Substitutions in a minibinder against an IPT/TIG domain protein

The target is an IPT/TIG domain-containing protein from a marine sediment metagenome.

Target sequence: MGVKIGELTIALNGSNSSAISGRTLRTLSSIMIVAPAALDGTVTVQVPDGIGSSPTWVNLTRPSGSAAGHVDVTIGSSKAIILDSVPAHGLRVSSAASEDPAKVFPIFGEEKAHQ

Starting binder: SFEEYYRKQDPESFRAFEKLYKWLEAGRLSEEDFRIVARNLFGKDFKSEEEFKEFLKEFLEYMRRKREQ

The two are predicted to dock like this:
């Protein structure tokens, strides 16, 4: 069943959001990200490349239906997306622009079945 | 209008709205949560969770009819 996990916030004049920890993400079978209105830049979903307190963040990709193979996962203003393959080590969003005002992305998830 | 909201959506959004409706039916969203979601997705303030649930039900029916066209 669905539950509020938290919020990804891009602070005023920032581009990168806070992050959801891998510890939290590993409890989930799916995640939904709900974008606010009026995003200033193209927003991508990012995952850490490695484990640690200061990871390098890279764009999450998905298979495309074209010959290109893969495309970045983006989220548009006032849209919701679902990730059925939940990143295990961290998740954030990143805007190609400086955001004004601050932008808040509510995050919901479905918990894995308890073992 | 529903048509305006519909034109902003992609196919993945329909799945998200179905999940949100099911969560509302199950009482899984707090008042703070449904208000943020309603504002983010539709730019609207609703008087109650029930009002938002009915709006979303009607929007889902609208989306289904548009996909059949």
């Amino acid at each position: 069943m669905g539950v509020k996990i938290g919020e990804l916030t891009i602070a005023l004049n920032g581009s990168n959001s806070s992050a959801i920890s891998g510890r939290t993400l590993r409890t989930l079978s799916s995640i939904m990200i709900v974008a606010p209105a009026a995003l200033d830049g193209t927003v991508t979903v990012q995952v850490p490349d490695g484990i640690g307190s200061s990871p390098t963040w890279v764009n999450l990709t998905r298979p495309s239906g074209s010959a290109a193979g893969h495309v970045d996962v983006t989220i548009g203003s006032s849209k919701a997306i679902i990730l059925d393959s939940v990143p295990a080590h961290g998740l954030r969003v990143s805007s190609a622009a400086s955001e004004d005002p601050a932008k808040v992305f509510p995050i919901f998830g479905e918990e894995k079945a308890h073992q | 209008s529903f048509e305006e909201y519909y034109r902003k959506q992609d196919p993945e959004s329909f799945r998200a709205f179905e999940k949100l409706y099911k969560w509302l039916e199950a009482g899984r969203l707090s008042e703070e949560d449904f208000r943020i979601v309603a504002r983010n997705l539709f730019g609207k303030d609703f008087k109650s969770e029930e009002e938002f649930k009915e709006f979303l039900k009607e929007f889902l029916e609208y989306m289904r009819r548009k996909r059949e066209q």

All structures and outcomes described here are computed predictions, not experimental measurements.

The first variant changes the binder's arginine 15 to tryptophan in helix 2 and aspartate 33 to glutamine in helix 3. In the starting design, our initial reference, Arg15 lies against target Ile82 and forms a salt bridge with Asp84, while Asp33 pairs with target Lys4. Predicted affinity decreases sharply. No reliable binding position emerges, possibly because both charge pairs are removed.

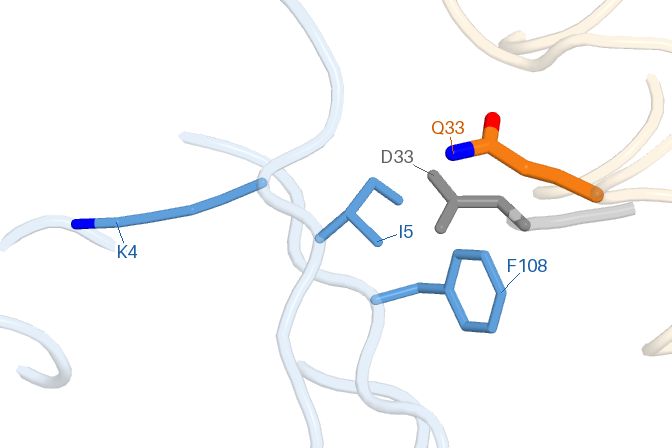
Aspartate 33 to glutamine near target Lys4, Ile5 and Phe108, with the old side chain gray, the new one orange and the target blue. Throughout, dashed lines are the polar contacts of just the one model drawn; the description keeps to bonds found in a majority of the models.

Next come glutamine 9 to leucine, leucine 20 to alanine, leucine 29 to arginine and isoleucine 36 to valine. Gln9 has no steady partner, Leu20 touches target Met32, Leu29 touches target Phe108, and Ile36 grazes target Pro106. The modelled interface deteriorates badly, leaving the binder's placement uncertain. A charge beside the Phe108 ring is one plausible cause.

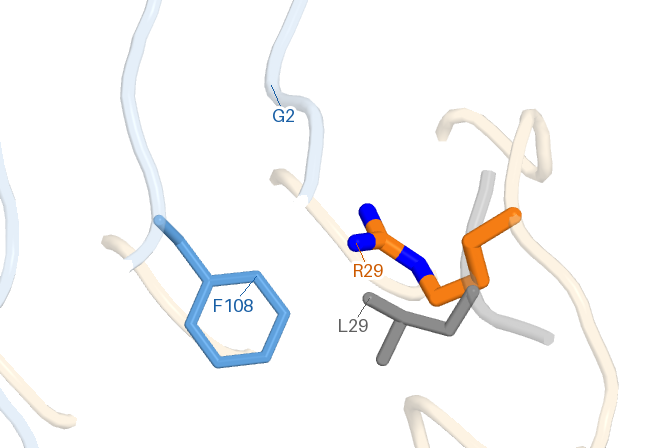
Leucine 29 to arginine near target Gly2 and Phe108.

Aspartate 33 to alanine changes only the partner of target Lys4. Predicted affinity decreases. Ala33 touches target Phe108 instead, and binder Glu12 loses its contacts. A methyl group seems a poor replacement for an acid next to that lysine.

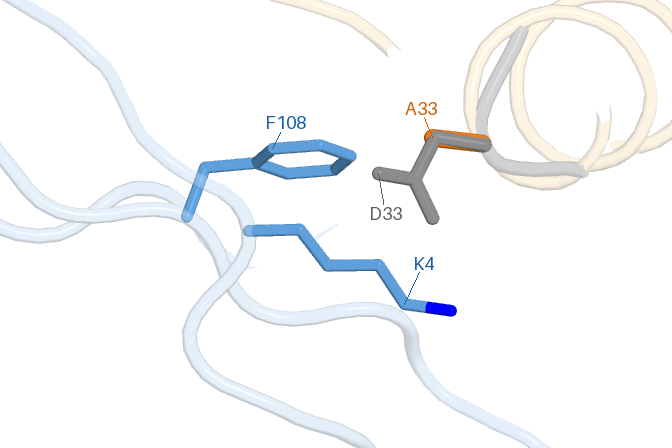
Aspartate 33 to alanine near target Lys4 and Phe108.

Another variant combines aspartate 10 to serine, glutamate 12 to leucine, lysine 19 to arginine and arginine 28 to lysine. On the target, the old residues respectively contact Lys79, Ile81 and the Ile82 backbone, Met32 and Glu110, and Met1. Predicted affinity is essentially unchanged, so the reference stays. Arg19 reaches target Ser30, Ile82 and Asp84, and Lys28 bonds to the target's Val3 backbone, perhaps offsetting the fainter contacts of Ser10 and Leu12.

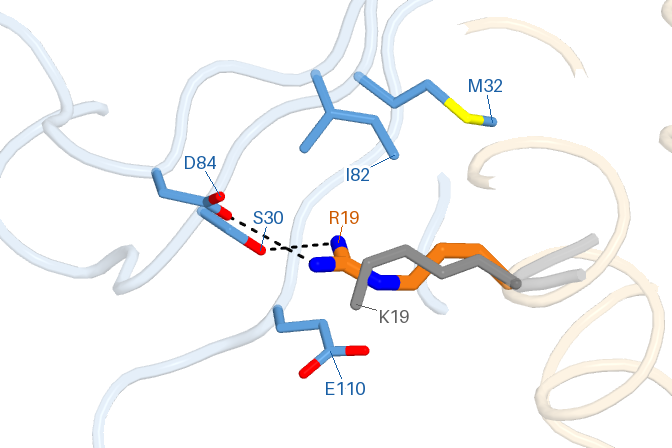
Lysine 19 to arginine among target Ser30, Met32, Ile82, Asp84 and Glu110.

Lysine 19 to arginine is then paired with aspartate 33 to leucine, altering the salt-bridge partners of target Glu110 and Lys4. This is expected to reduce affinity greatly. Arg19 bridges to both target Asp84 and Glu110, while Leu33 touches target Lys4 and Phe108 without a charge pair. Given the alanine result, the missing acid is the likelier cause.

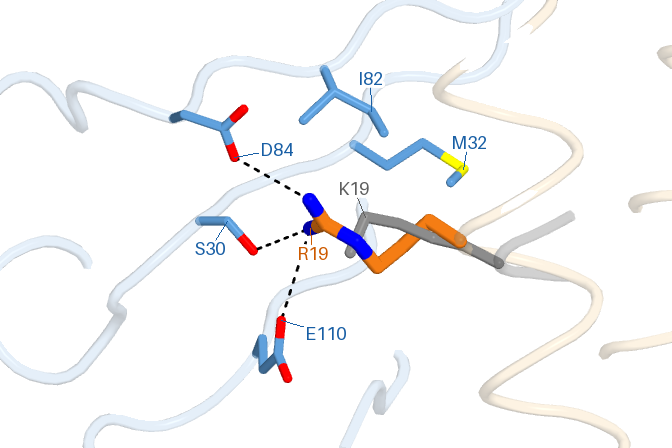
Lysine 19 to arginine, with target Ser30, Asp84 and Glu110.

Glutamate 12 to aspartate shortens a helix 2 residue that touches target Ile81 and hydrogen bonds to the Ile82 backbone. Predicted affinity increases, and this becomes the reference. Asp12 only brushes target Arg62, but elsewhere binder Trp23 gains a hydrogen bond to target Glu110, and binder Arg28 pairs backbones with target Val3. The shorter acid may let the whole helix settle differently.

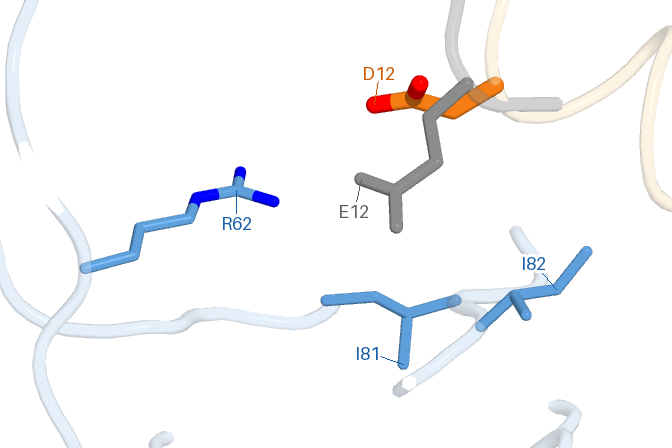
Glutamate 12 to aspartate near target Arg62, Ile81 and Ile82.

Lysine 19 to leucine replaces a helix 2 side chain that now rests on target Ile82. The modelled interface deteriorates. Leu19 keeps that contact, but binder Trp23 and Arg28 let go of target Val3. A positive charge may suit this spot because the target's Asp84 and Glu110 are nearby.

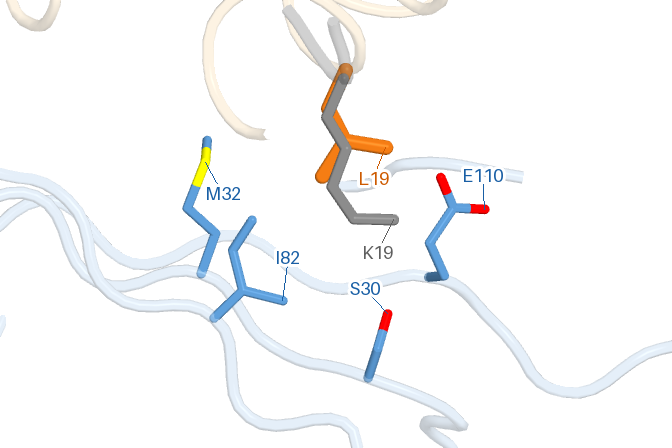
Lysine 19 to leucine near target Met32, Ile82 and Glu110.

Serine 13 to alanine, arginine 15 to histidine, arginine 28 to asparagine and leucine 41 to threonine come together. Ser13 grazes target Lys79 and Ala80, the arginines pair with target Asp84 and Glu110, and Leu41 covers target Val34 and Lys79. Predicted affinity decreases steeply, with no dependable bound arrangement. Losing the charges along with a hydrophobic contact could account for it.

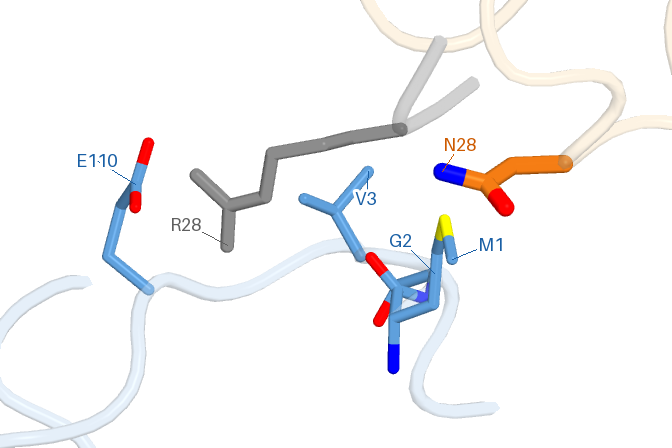
Arginine 28 to asparagine, overlaid on the reference pose near target Val3 and Glu110.

The next set is lysine 8 to arginine, glutamine 9 to phenylalanine, leucine 20 to threonine and isoleucine 36 to threonine. In this reference, Lys8 and Leu20 lack steady partners, Gln9 hydrogen bonds to target Lys79, and Ile36 skims target Lys4 and Pro106. The modelled interface improves, and all four are carried forward. Phe9 lies against target Lys79 and Thr36 against target Pro106, while Arg8 and Thr20 make only glancing contacts. Closer packing may help, though no single substitution can be credited.

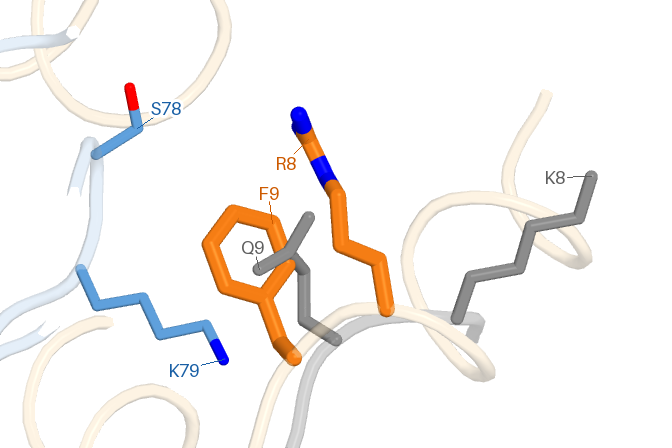
Glutamine 9 to phenylalanine and lysine 8 to arginine near target Ser78 and Lys79.

Arginine 8 to alanine is combined with arginine 15 to proline, aspartate 33 to alanine and valine 37 to glycine. Arg8 grazes target Lys79, Arg15 and Asp33 pair with target Asp84 and Lys4, and Val37 touches target Phe108. Predicted affinity decreases drastically, and the binder has no well-defined position. Besides removing contacts, proline and glycine probably destabilize their helices.

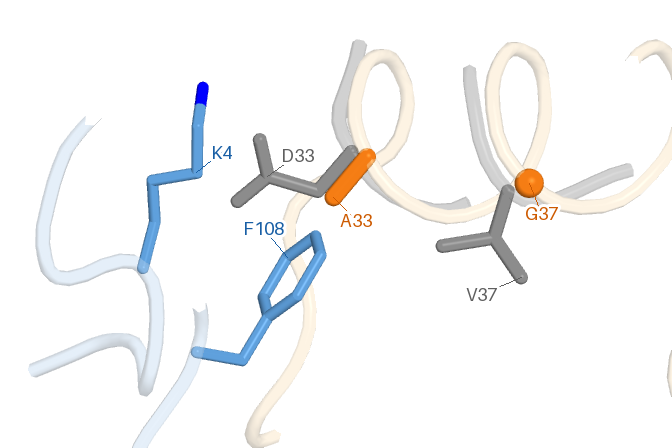
Aspartate 33 to alanine and valine 37 to glycine, overlaid on the reference pose near target Lys4 and Phe108.

Then come phenylalanine 9 to alanine, aspartate 10 to glutamate, tryptophan 23 to serine and arginine 28 to lysine. Phe9 and Asp10 sit by target Lys79, Trp23 spans target Val3, Met32, Phe108 and Glu110, and Arg28 holds target Met1, Val3 and Glu110. The modelled interface deteriorates severely. Glu10 gains a salt bridge to Lys79, but Ser23 and Lys28 reach only the very start of the target chain. Serine presumably cannot cover the surface that the large indole ring does.

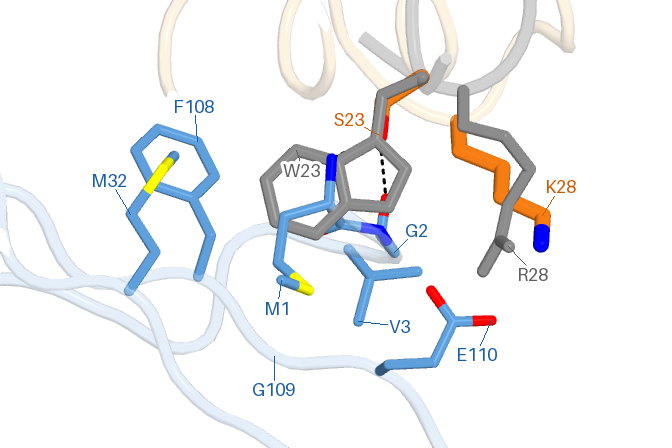
Tryptophan 23 to serine and arginine 28 to lysine near target Val3, Met32, Phe108 and Glu110.

Another variant carries arginine 8 to lysine, aspartate 12 to glutamate, arginine 15 to glutamate and lysine 19 to arginine. Arg8 is near target Lys79, Asp12 now pairs with target Arg62 and touches Ile81, and Arg15 and Lys19 share target Ile82. These are expected to reduce affinity. Glu12 keeps Arg62 but loses Ile81, and Arg19 takes over the bridge to target Asp84 from position 15. An acid at 15, close to Asp84, may be unfavorable, and the earlier shortening at 12 is also undone.

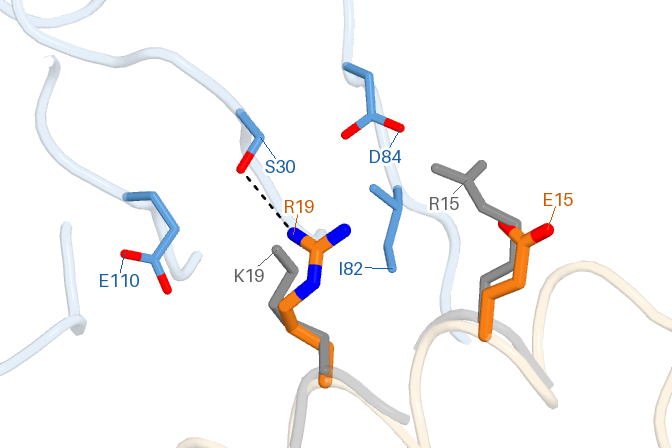
Lysine 19 to arginine and arginine 15 to glutamate near target Ser30, Ile82 and Asp84.

Serine 13 to threonine and valine 37 to isoleucine each add a carbon. Ser13 hydrogen bonds to the target's Ala80 backbone, and Val37 meets target Phe108. Predicted affinity increases, making this the reference. Both contacts survive, Thr13 adds packing against target Lys79, and binder Leu41 extends to target Ser78 and Ala80. A snugger fit apparently outweighs some losses, including the salt bridge from binder Asp33 to target Lys4.

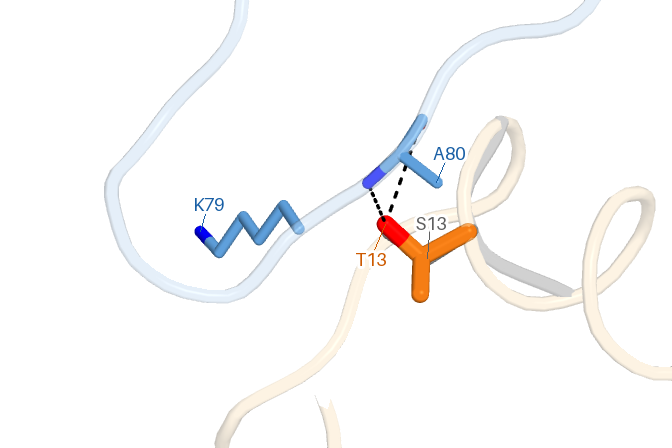
Serine 13 to threonine near target Lys79 and Ala80.

Aspartate 10 to lysine reverses the charge of a loop residue in light contact with target Lys79. Predicted affinity decreases sharply. Lys10 finds no steady partner, and repulsion from Lys79 is a reasonable explanation, since charges interact without close packing.

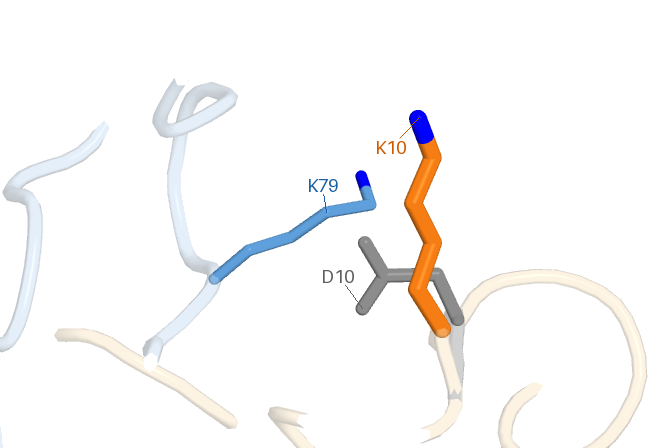
Aspartate 10 to lysine near target Lys79.

Threonine 13 to isoleucine accompanies arginine 15 to tyrosine, lysine 19 to histidine and arginine 28 to threonine. Thr13 bonds to target Ala80, Arg15 and Lys19 touch target Ile82, and Arg28 holds target Val3 and Glu110. The modelled interface deteriorates greatly. Packing at Ile82 persists, but the Ala80 hydrogen bond and both arginines' salt bridges disappear, and Thr28 shifts to target Met1 and Gly2. Packing alone seems unable to replace these polar links.

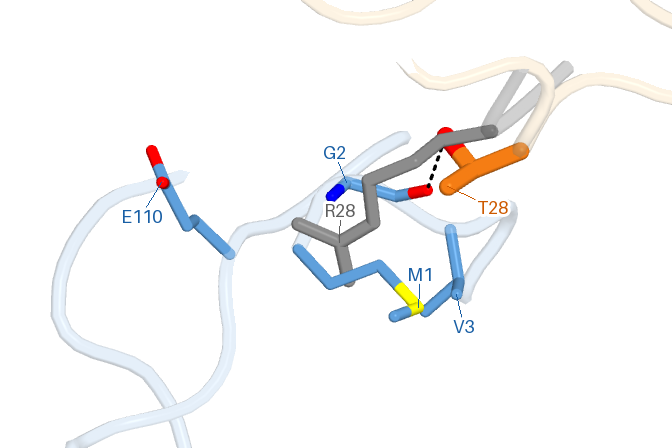
Arginine 28 to threonine near target Met1, Gly2, Val3 and Glu110.

Next are arginine 15 to asparagine, arginine 28 to lysine, isoleucine 37 to leucine and asparagine 40 to glutamate. The arginines pair with target Asp84 and Glu110, Ile37 touches target Phe108, and Asn40 contacts target Val34 and Ser78. The set is expected to reduce affinity substantially. Lys28, Leu37 and Glu40 preserve those contacts, but Asn15 loses Asp84, and binder Trp23 separates from Glu110. Those losses are the most visible candidates for a cause.

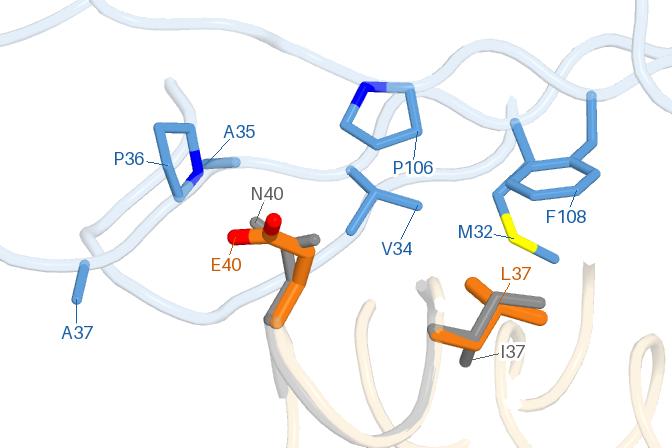
Asparagine 40 to glutamate and isoleucine 37 to leucine near target Val34, Pro36 and Phe108.

Arginine 8 to lysine comes with aspartate 10 to glutamate, arginine 28 to tryptophan and leucine 41 to methionine. Arg8 and Asp10 brush target Lys79, Arg28 holds target Val3 and Glu110, and Leu41 nestles among target Val34, Ser78, Lys79 and Ala80. Predicted affinity decreases steeply. Lys8 and Glu10 engage Lys79 more closely, but Trp28 moves to target Met1 and Gly2, and Met41 retains only Val34 and Ala80. The losses at 28 and 41 probably dominate.

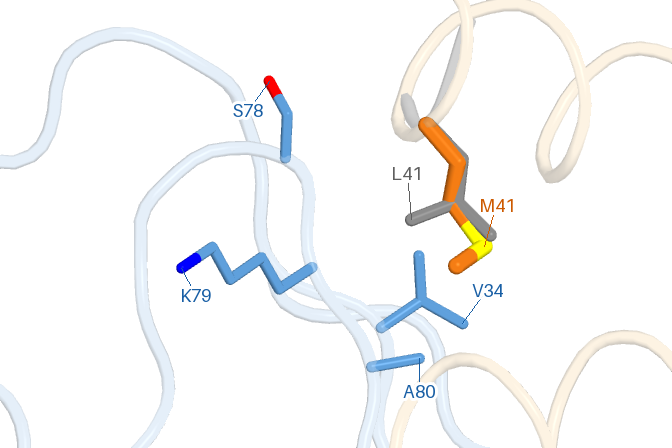
Leucine 41 to methionine among target Val34, Ser78, Lys79 and Ala80.

Aspartate 10 to tyrosine puts a ring in place of the acid that grazes target Lys79. The modelled interface deteriorates. Tyr10 makes no lasting contact, and binder Asp12 loses target Arg62 and Ile81, suggesting that bulk in this loop disturbs the neighboring helix.

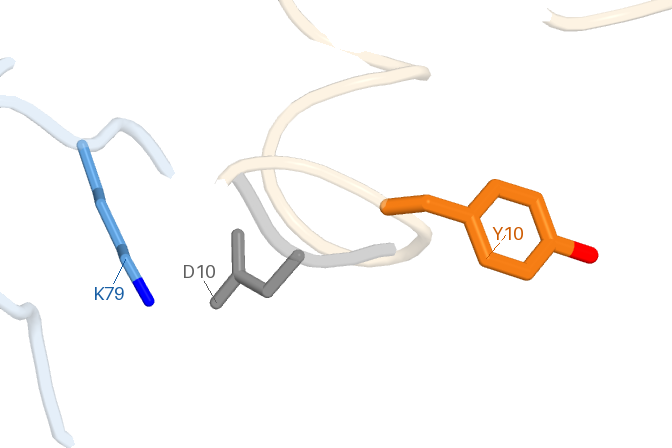
Aspartate 10 to tyrosine near target Lys79.

Arginine 15 to tyrosine, lysine 19 to phenylalanine, arginine 28 to alanine and leucine 29 to alanine are tried together. The first two rest on target Ile82, with Arg15 also bridging to target Asp84, while Arg28 holds target Val3 and Glu110 and Leu29 touches target Phe108. Predicted affinity decreases greatly. Both rings keep Ile82 and Tyr15 hydrogen bonds to Asp84, but Ala28 reaches only target Met1 and Ala29 has no steady partner. The trimmed loop and lost charges may both contribute.

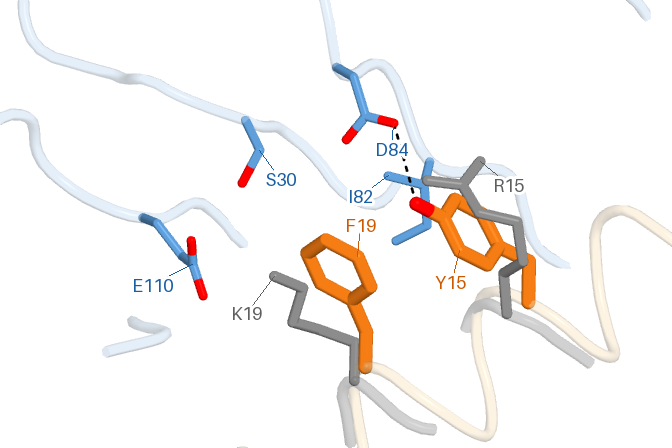
Lysine 19 to phenylalanine and arginine 15 to tyrosine near target Ile82, Asp84 and Glu110.

The best design overall carries Arg8, Phe9, Asp12, Thr13, Thr20, Thr36 and Ile37. Its predicted affinity is far higher than that of the start, and its interface is modelled with confidence.

Final binder: SFEEYYRRFDPDTFRAFEKTYKWLEAGRLSEEDFRTIARNLFGKDFKSEEEFKEFLKEFLEYMRRKREQ

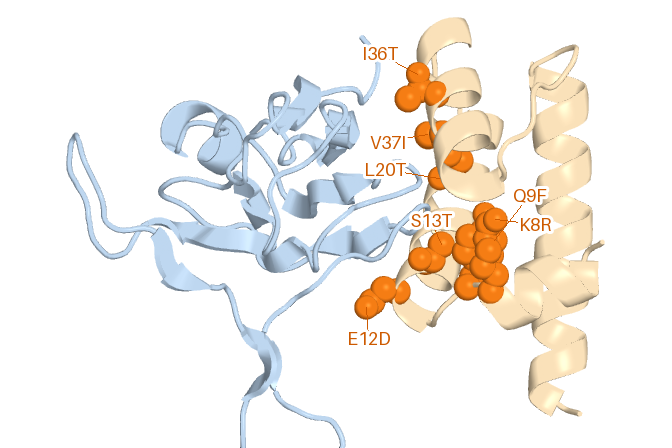
The final complex, with the target pale blue, the binder pale orange and the side chains that differ from the start as orange spheres.

The predictions favor a binder that covers the target's hydrophobic strand residues. That means a large aromatic at binder position 23 over target Val3, Met32 and Phe108, aliphatic Leu29 and Ile37 against the same phenylalanine, and Leu41 between target Val34 and Ala80. Binder Ala16, Thr36 and Asn40 extend the coverage to target Met32, Pro106 and Val34, respectively.

Around that patch they favor matched polar groups: a short acid at 12 for target Arg62, threonine at 13 for the target's Ala80 backbone, and arginines at 15 and 28 for target Asp84 and Glu110. The case for these arginines, Thr13 and the hydrophobic residues rests on contacts and combined substitutions, whereas single substitutions support Asp10, Asp12, Lys19 and Asp33. The predictions argue against a positive or bulky residue at 10, leucine at 19, removing the acid at 33, shrinking the hydrophobic side chains at 23, 29, 37 and 41, and putting proline or glycine in the contacting helices.